Design of a minibinder against Hydrocarboniphaga regulatory protein RecX

Target sequence: MRQRNKPPLETPQARDTALRLLGRREHSARELKSKLRARGLESDDADQVVDGLAEQGWQSDDRYAEMLVRSRIGQGHGPLRIEAEMRMAGIDADVIRATLDAAGEDWDAVARRVWQRHFREPATSMAERQKQYRYLMGRGFDGGTIARVLQHDPEDD

Starting binder sequence: MSEEALEEFKAAQRARFAAFLEESLRKYGYDDDSEMSKEDAERFYDKDIAAFWEEMQRRKKEFLANQ

The predicted pose of the binder on its target:
Amino acid sequence: MRQRNKPPLETPQARDTALRLLGRREHSARELKSKLRARGLESDDADQVVDGLAEQGWQSDDRYAEMLVRSRIGQGHGPLRIEAEMRMAGIDADVIRATLDAAGEDWDAVARRVWQRHFREPATSMAERQKQYRYLMGRGFDGGTIARVLQHDPEDD
Amino acid sequence: MSEEALEEFKAAQRARFAAFLEESLRKYGYDDDSEMSKEDAERFYDKDIAAFWEEMQRRKKEFLANQ
């Protein structure tokens, strides 16, 4: 009944499929290989296709990392969650560090914006403050950032 | 309290938090184009985070007690 899924890939189609995926957005090498394998391509063939696209500059872990940081900041994610996502995507530690450094993001401002959107008002009890702390932890902000955000009255900014 | 011991503890807590976040992404599935279901978000924020936070506080208490 549901026939949305594409037919299993054969090697001649794999490069074109990978290029179409990359045309929609950046992908890490790991993610792109995983998508090709999920469509039936053998692991060695997926590796060779993606490695070739990376050599030609069509696929780039650096560009994927840059896109991811921007996208996840827009979703209200903190740097620790974004870093975890990059590690799971197979991005090298050096690229992760360089990408976050180059972004130069004011994470306090990001966390404050997330807090304002979700809670809107200061906690009135220790239990509520702990709940707000835990929420910002789940968004991926570090304890120092969270402590600074929860100690400031937004009206005084 | 030793500056070295404090920095080691902080580094260990950061590593535990990083591992927690990675496990959560694996548990609920990560996808750059989708959001958690309402049910998964409730479990993550109301149960998983709460349990992790309690463990972090327990380890902090143990660290301070050993100083």

All structures and effects described here were computed and may not reflect real binding.

1. The first candidate carried A18L in the binder's first helix, where alanine only grazed target R87. The mutant was predicted to bind more avidly than the starting design and became the working design. Leucine rested against target L80, E83 and A84, probably filling space that a methyl group had left open. Binder R14 also gained a salt bridge with target E83, while binder Y45 lost contact with target R139.

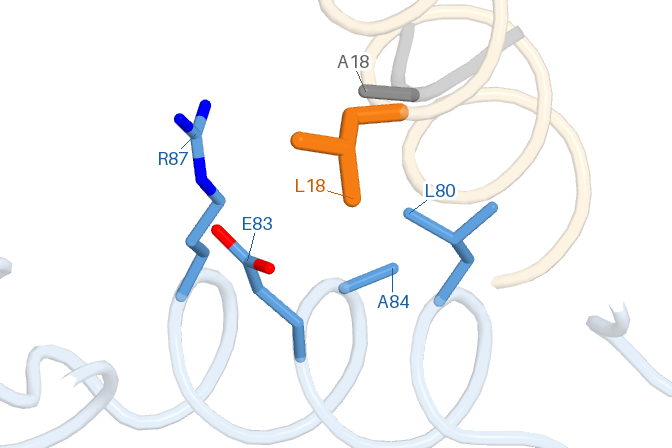
A18L beside target L80, E83, A84 and R87, with the old side chain gray, the new one orange and target residues blue. Throughout, dashed lines are the polar contacts of just the one model drawn; the discussion ignores those that don't recur across predictions.

2. L21F/R26K/F44N changed residues that lay against target L80, M88 and G138, respectively. Swapped into the working design, the set impaired predicted binding and was dropped. F21 reached further, adding target R81, A84, G138 and G140, and K26 kept M88. However, N44 made no stable contact, and binder E22 lost its salt bridge with target R87. Losing the ring at 44 may have outweighed the extra contacts at 21.

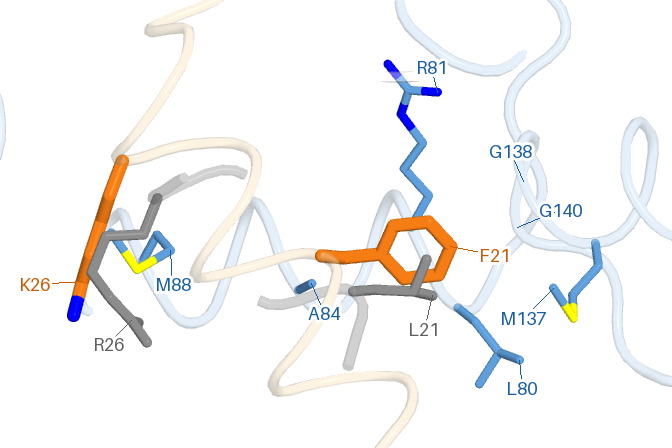
L21F and R26K with target L80, R81, A84, M88 and G138.

3. F17Q/I49V altered both helices. Binder F17 had touched target L80 and M137, and I49 had touched target R134, M137 and G138. The pair yielded a tighter binder in the model and was carried forward. Q17 kept both contacts and added hydrogen bonds to the backbone of target M137 and F141, while V49 retained only R134. An amide can satisfy backbone groups that a phenyl ring cannot, making Q17 the likelier contributor, though it was not tested alone.

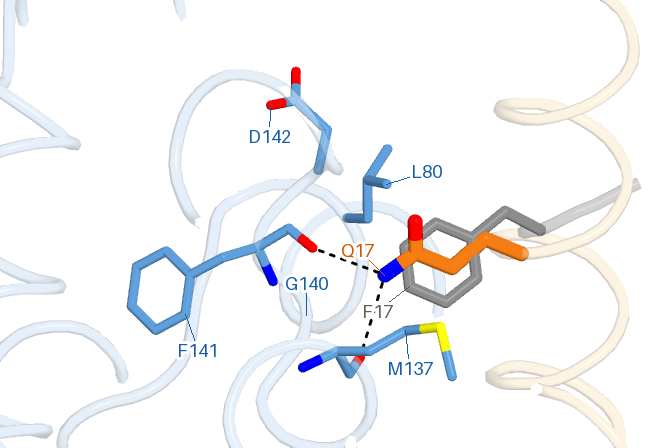
F17Q with target L80, M137 and F141.

4. In R14M/E22Y/Y45K, the outgoing R14 touched target L80 and paired with E83, E22 paired with target R87, and Y45 lay on target Y135 and G138. With this variant, the binder was expected to bind far more loosely, and it was rejected. No reliable pose emerged. Removing two salt-bridging residues while placing a lysine near the target's arginines may have been too much at once.

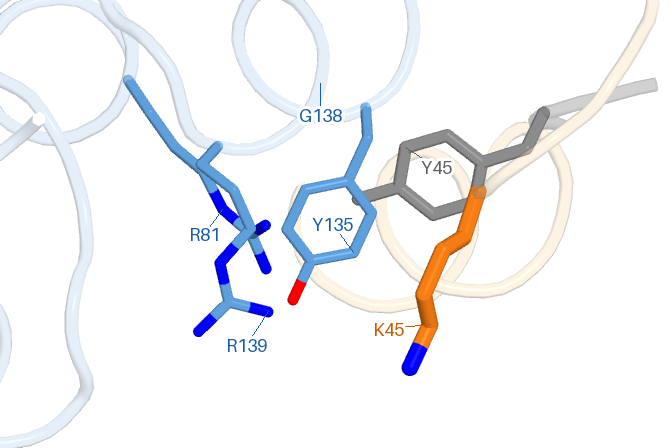
Y45K with target R81, Y135, G138 and R139.

5. L18D/Y30D/A50E introduced three acids. Binder L18 sat against target E83, A84 and R87, while loop residue Y30 and second-helix A50 only brushed target R81 and R134, respectively. The computed verdict was detrimental, so the working design stood. The pose shifted: D18 hardly reached R87, D30 had no lasting contact, and binder Q17 lost both backbone hydrogen bonds, although E50 settled against R134. A short carboxylate near target E83 was probably a poor substitute for leucine.

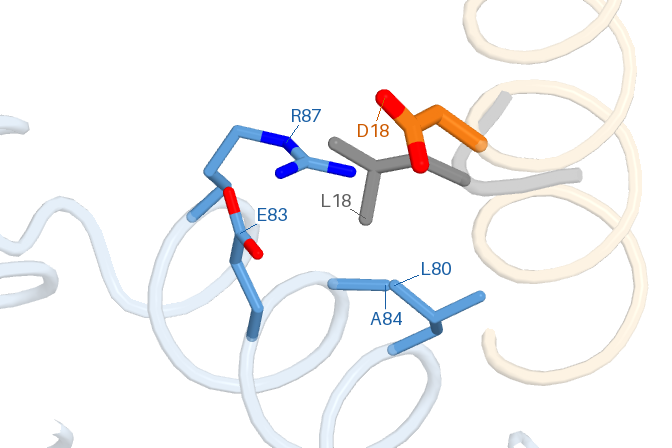
L18D with target L80, E83, A84 and R87.

6. L21K/E22L replaced a leucine lying against target L80, R81 and G138, and the glutamate paired with target R87. Predicted binding was much worse, and the pair was discarded. The model found no convincing pose. A plausible cause was the positive charge of K21 in a partly nonpolar site beside target R81, though the lost salt bridge could also have mattered.

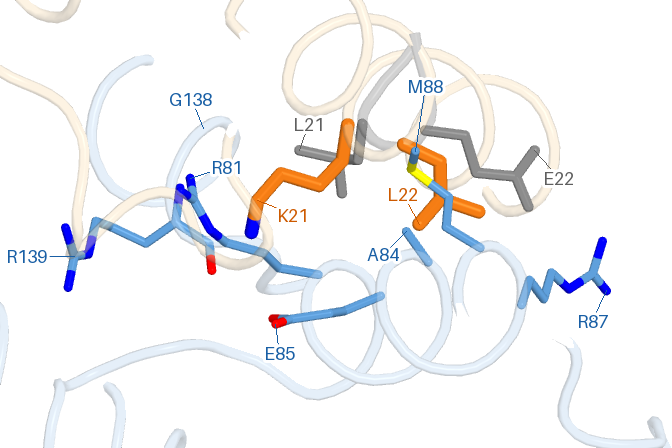
L21K/E22L laid onto the earlier design's pose, with target R81, A84, R87 and M88.

7. Y45H changed the second-helix tyrosine that covered target Y135 and G138. The mutant was expected to bind about as well as the working design and was not kept. Histidine held Y135 but gave up G138, and binder D32 gained a salt bridge with target R72 while approaching the like-charged target E31. A smaller ring apparently sufficed here.

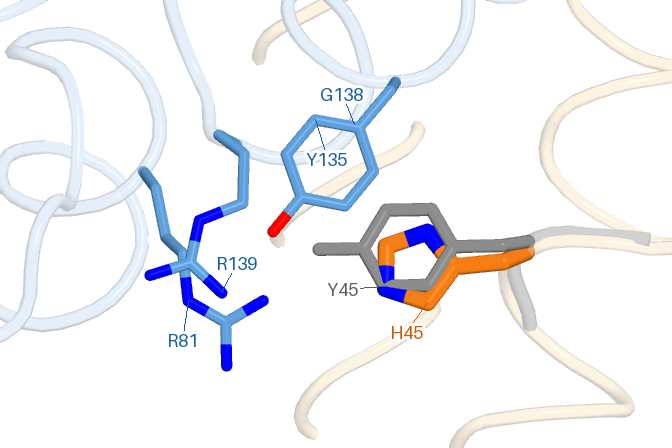
Y45H with target R81, Y135, G138 and R139.

8. Q17F/W53K removed the glutamine bonded to the target backbone and a tryptophan that spanned target Q130, Y133, R134 and M137. Together the mutations severely impaired modelled binding and were dropped. No dependable pose remained. Since the starting design had accommodated F17, suspicion fell more on K53, which replaced a broad ring with a positive charge beside target R134.

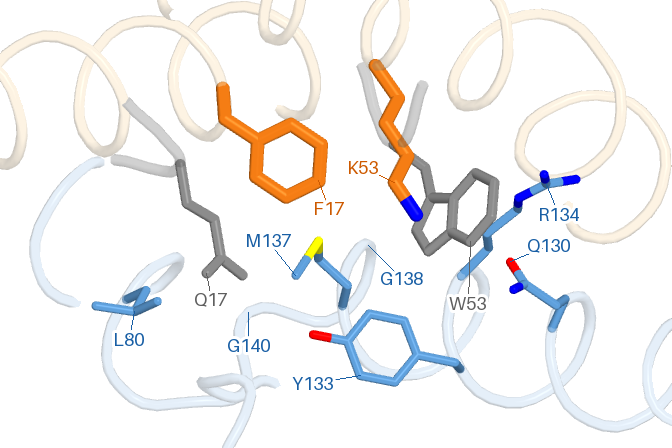
Q17F/W53K with target L80, Q130, Y133, R134 and M137.

9. R14D/Q17F reversed the charge that paired with target E83 and replaced the amide bonded to target M137 and F141. It yielded a far looser binder in the prediction and was rejected. The binder moved, with D14 now pairing with target R87, F17 lying on target R81, and binder L21 leaving target L80. Repulsion from E83 and the loss of the backbone hydrogen bonds may both have driven the shift.

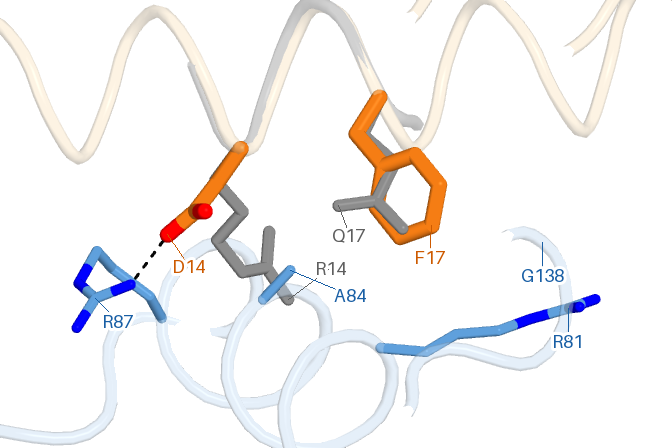
R14D/Q17F with target R81, A84, R87 and G138, the old binder laid onto the new pose.

10. K38P changed a second-helix lysine with no consistent target contact. With proline in place, the binder was predicted to bind much as before, and the mutation was not retained. P38 also stayed clear of the target, while binder D32 gained a backbone hydrogen bond to target R72. Proline is often tolerated near the start of a helix, which may explain the indifference.

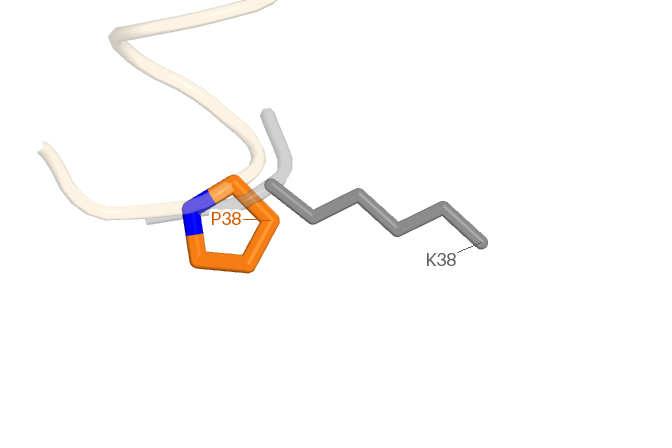
K38P, with no target residue near enough to be drawn.

11. L18I/R26E altered the leucine on target E83, A84 and R87 and the arginine on target M88. The pair was judged inconsequential for predicted binding and left out. I18 kept those contacts and added target L80, and E26 still touched M88, although binder Q17 no longer rested on target M137. Position 18 seemed to accept either aliphatic shape, and charge at 26 appeared to matter little.

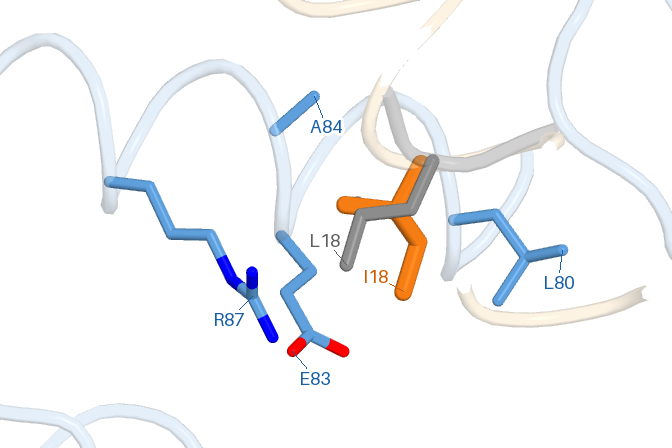
L18I with target L80, E83, A84 and R87.

12. Y30L/W53F/K60E changed the tyrosine grazing target R81, the tryptophan spanning target Q130, Y133, R134 and M137, and a lysine that paired with target D153 and touched E155. In a word, the predicted effect was neutral, and the working design stayed. F53 preserved all four contacts, L30 reached target M88, and E60 disengaged. Either the salt bridge at 60 was dispensable or gains elsewhere offset its loss.

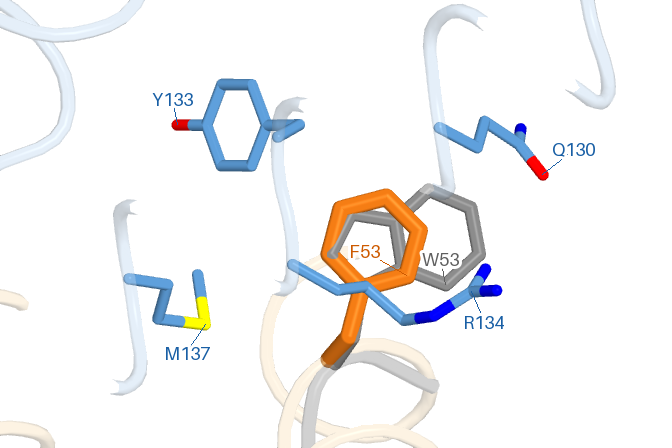
W53F with target Q130, Y133, R134 and M137.

13. L21N/K60D replaced the leucine on target L80, R81 and G138 and the lysine paired with target D153. The mutant was expected to bind far less avidly and was discarded. N21 hydrogen-bonded to R81 but left L80 and G138, and D60 made no stable contact. Because an acid at 60 had been tolerated in candidate 12, the loss of nonpolar bulk at 21 was the likelier cause.

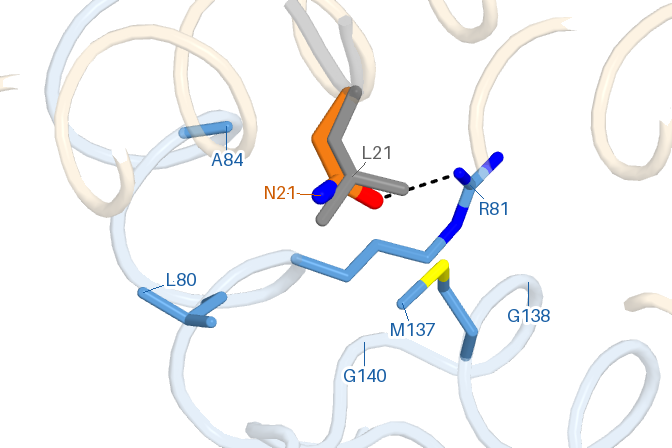
L21N with target L80, R81, A84 and G138.

14. E22L/S34G/W53F changed the glutamate paired with target R87, a loop serine with no regular contact, and the tryptophan on target Q130, Y133, R134 and M137. The set boosted predicted binding and became the working design. L22 lay against target A84 and M88, G34 made a backbone hydrogen bond to target R81, and F53 added target P154 and E155 to the tryptophan's contacts. Nonpolar packing at 22 and glycine's conformational freedom may both have helped, whereas W53F had been part of a neutral set earlier. The acceptance of L22 also pointed to K21 as the trouble in candidate 6.

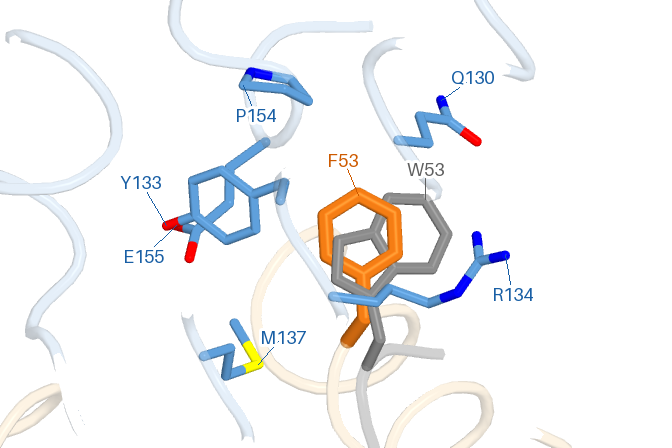
W53F with target Q130, Y133, R134, M137, P154 and E155.

15. R14M/F44S replaced an arginine now resting on target D142 and the phenylalanine over target G138. It yielded a looser binder in the model and was dropped. M14 still touched D142, but S44 lost contact and binder Y45 slipped off target Y135. Glycine leaves an exposed surface that a ring can cover and serine probably could not, though losing the positive charge near D142 may also have counted.

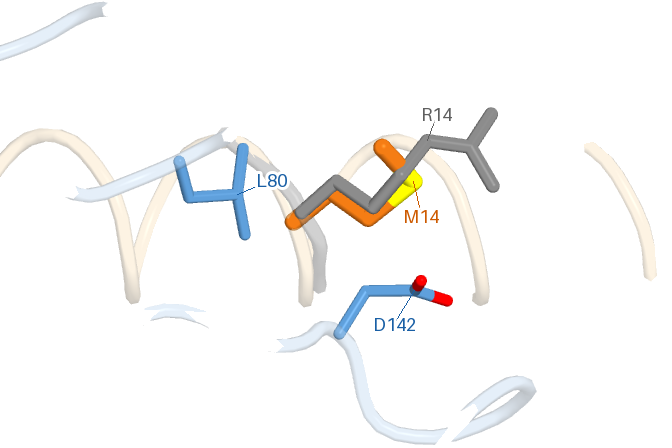
R14M with target L80 and D142.

16. R26K/E35D/F44K changed the arginine on target M88, the phenylalanine on target G138, and a loop glutamate that hydrogen-bonded to target Q75 and H77 and paired with R139. With these mutations, the binder was predicted to bind more loosely, and they were not kept. K26 held M88, but D35 and K44 both lost contact. Aspartate was probably too short to reach the glutamate's partners, and lysine a poor cover for G138.

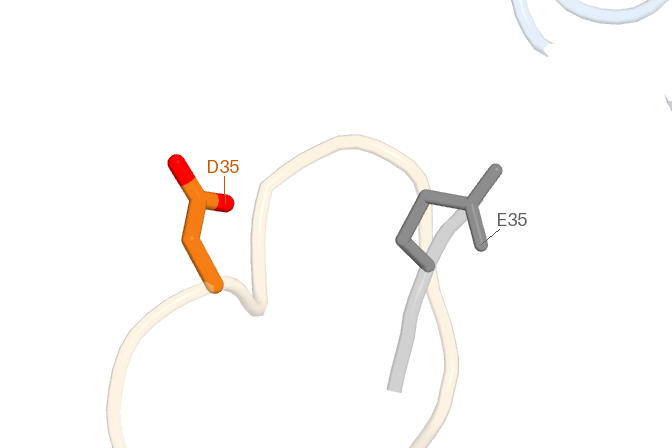
E35D, with the old binder laid onto the new pose and no target residue near enough to be drawn.

The best design was candidate 14, which carried F17Q/A18L/E22L/S34G/I49V/W53F. It was predicted to bind far better than the start, through a confidently modelled interface.

Final binder sequence: MSEEALEEFKAAQRARQLAFLLESLRKYGYDDDGEMSKEDAERFYDKDVAAFFEEMQRRKKEFLANQ

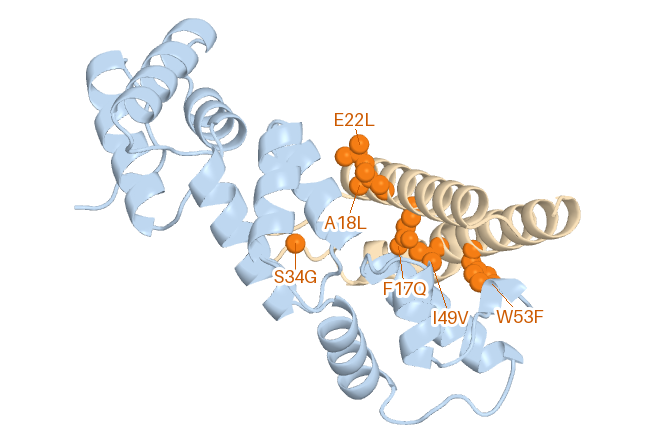
The final complex, with the target pale blue, the binder pale orange and side chains that differ from the start as orange spheres.

On the binder's first helix, the predictions favored aliphatic residues at 18, 21 and 22, covering the target surface around L80, A84 and M88. Leucine or isoleucine served at 18, the only position where a lone mutation improved predicted binding. They also favored glutamine at 17, bonded to the backbone of target M137 and F141, and arginine at 14 near target E83 and D142. On the second helix, they favored rings: phenylalanine at 44 over target G138, tyrosine or histidine at 45 against target Y135, and phenylalanine or tryptophan at 53 beside target Y133 and M137. In the loop, glycine at 34 and glutamate at 35 supplied hydrogen bonds to target R81, Q75 and H77.

The predictions disfavored candidates with aspartate at binder 18 or 35, lysine or asparagine at 21, lysine at 45 or 53, or any tested replacement of R14, Q17 or F44. These mutations all came in combinations, so their individual costs remain inferences. Binder positions 26 and 38 appeared the most forgiving.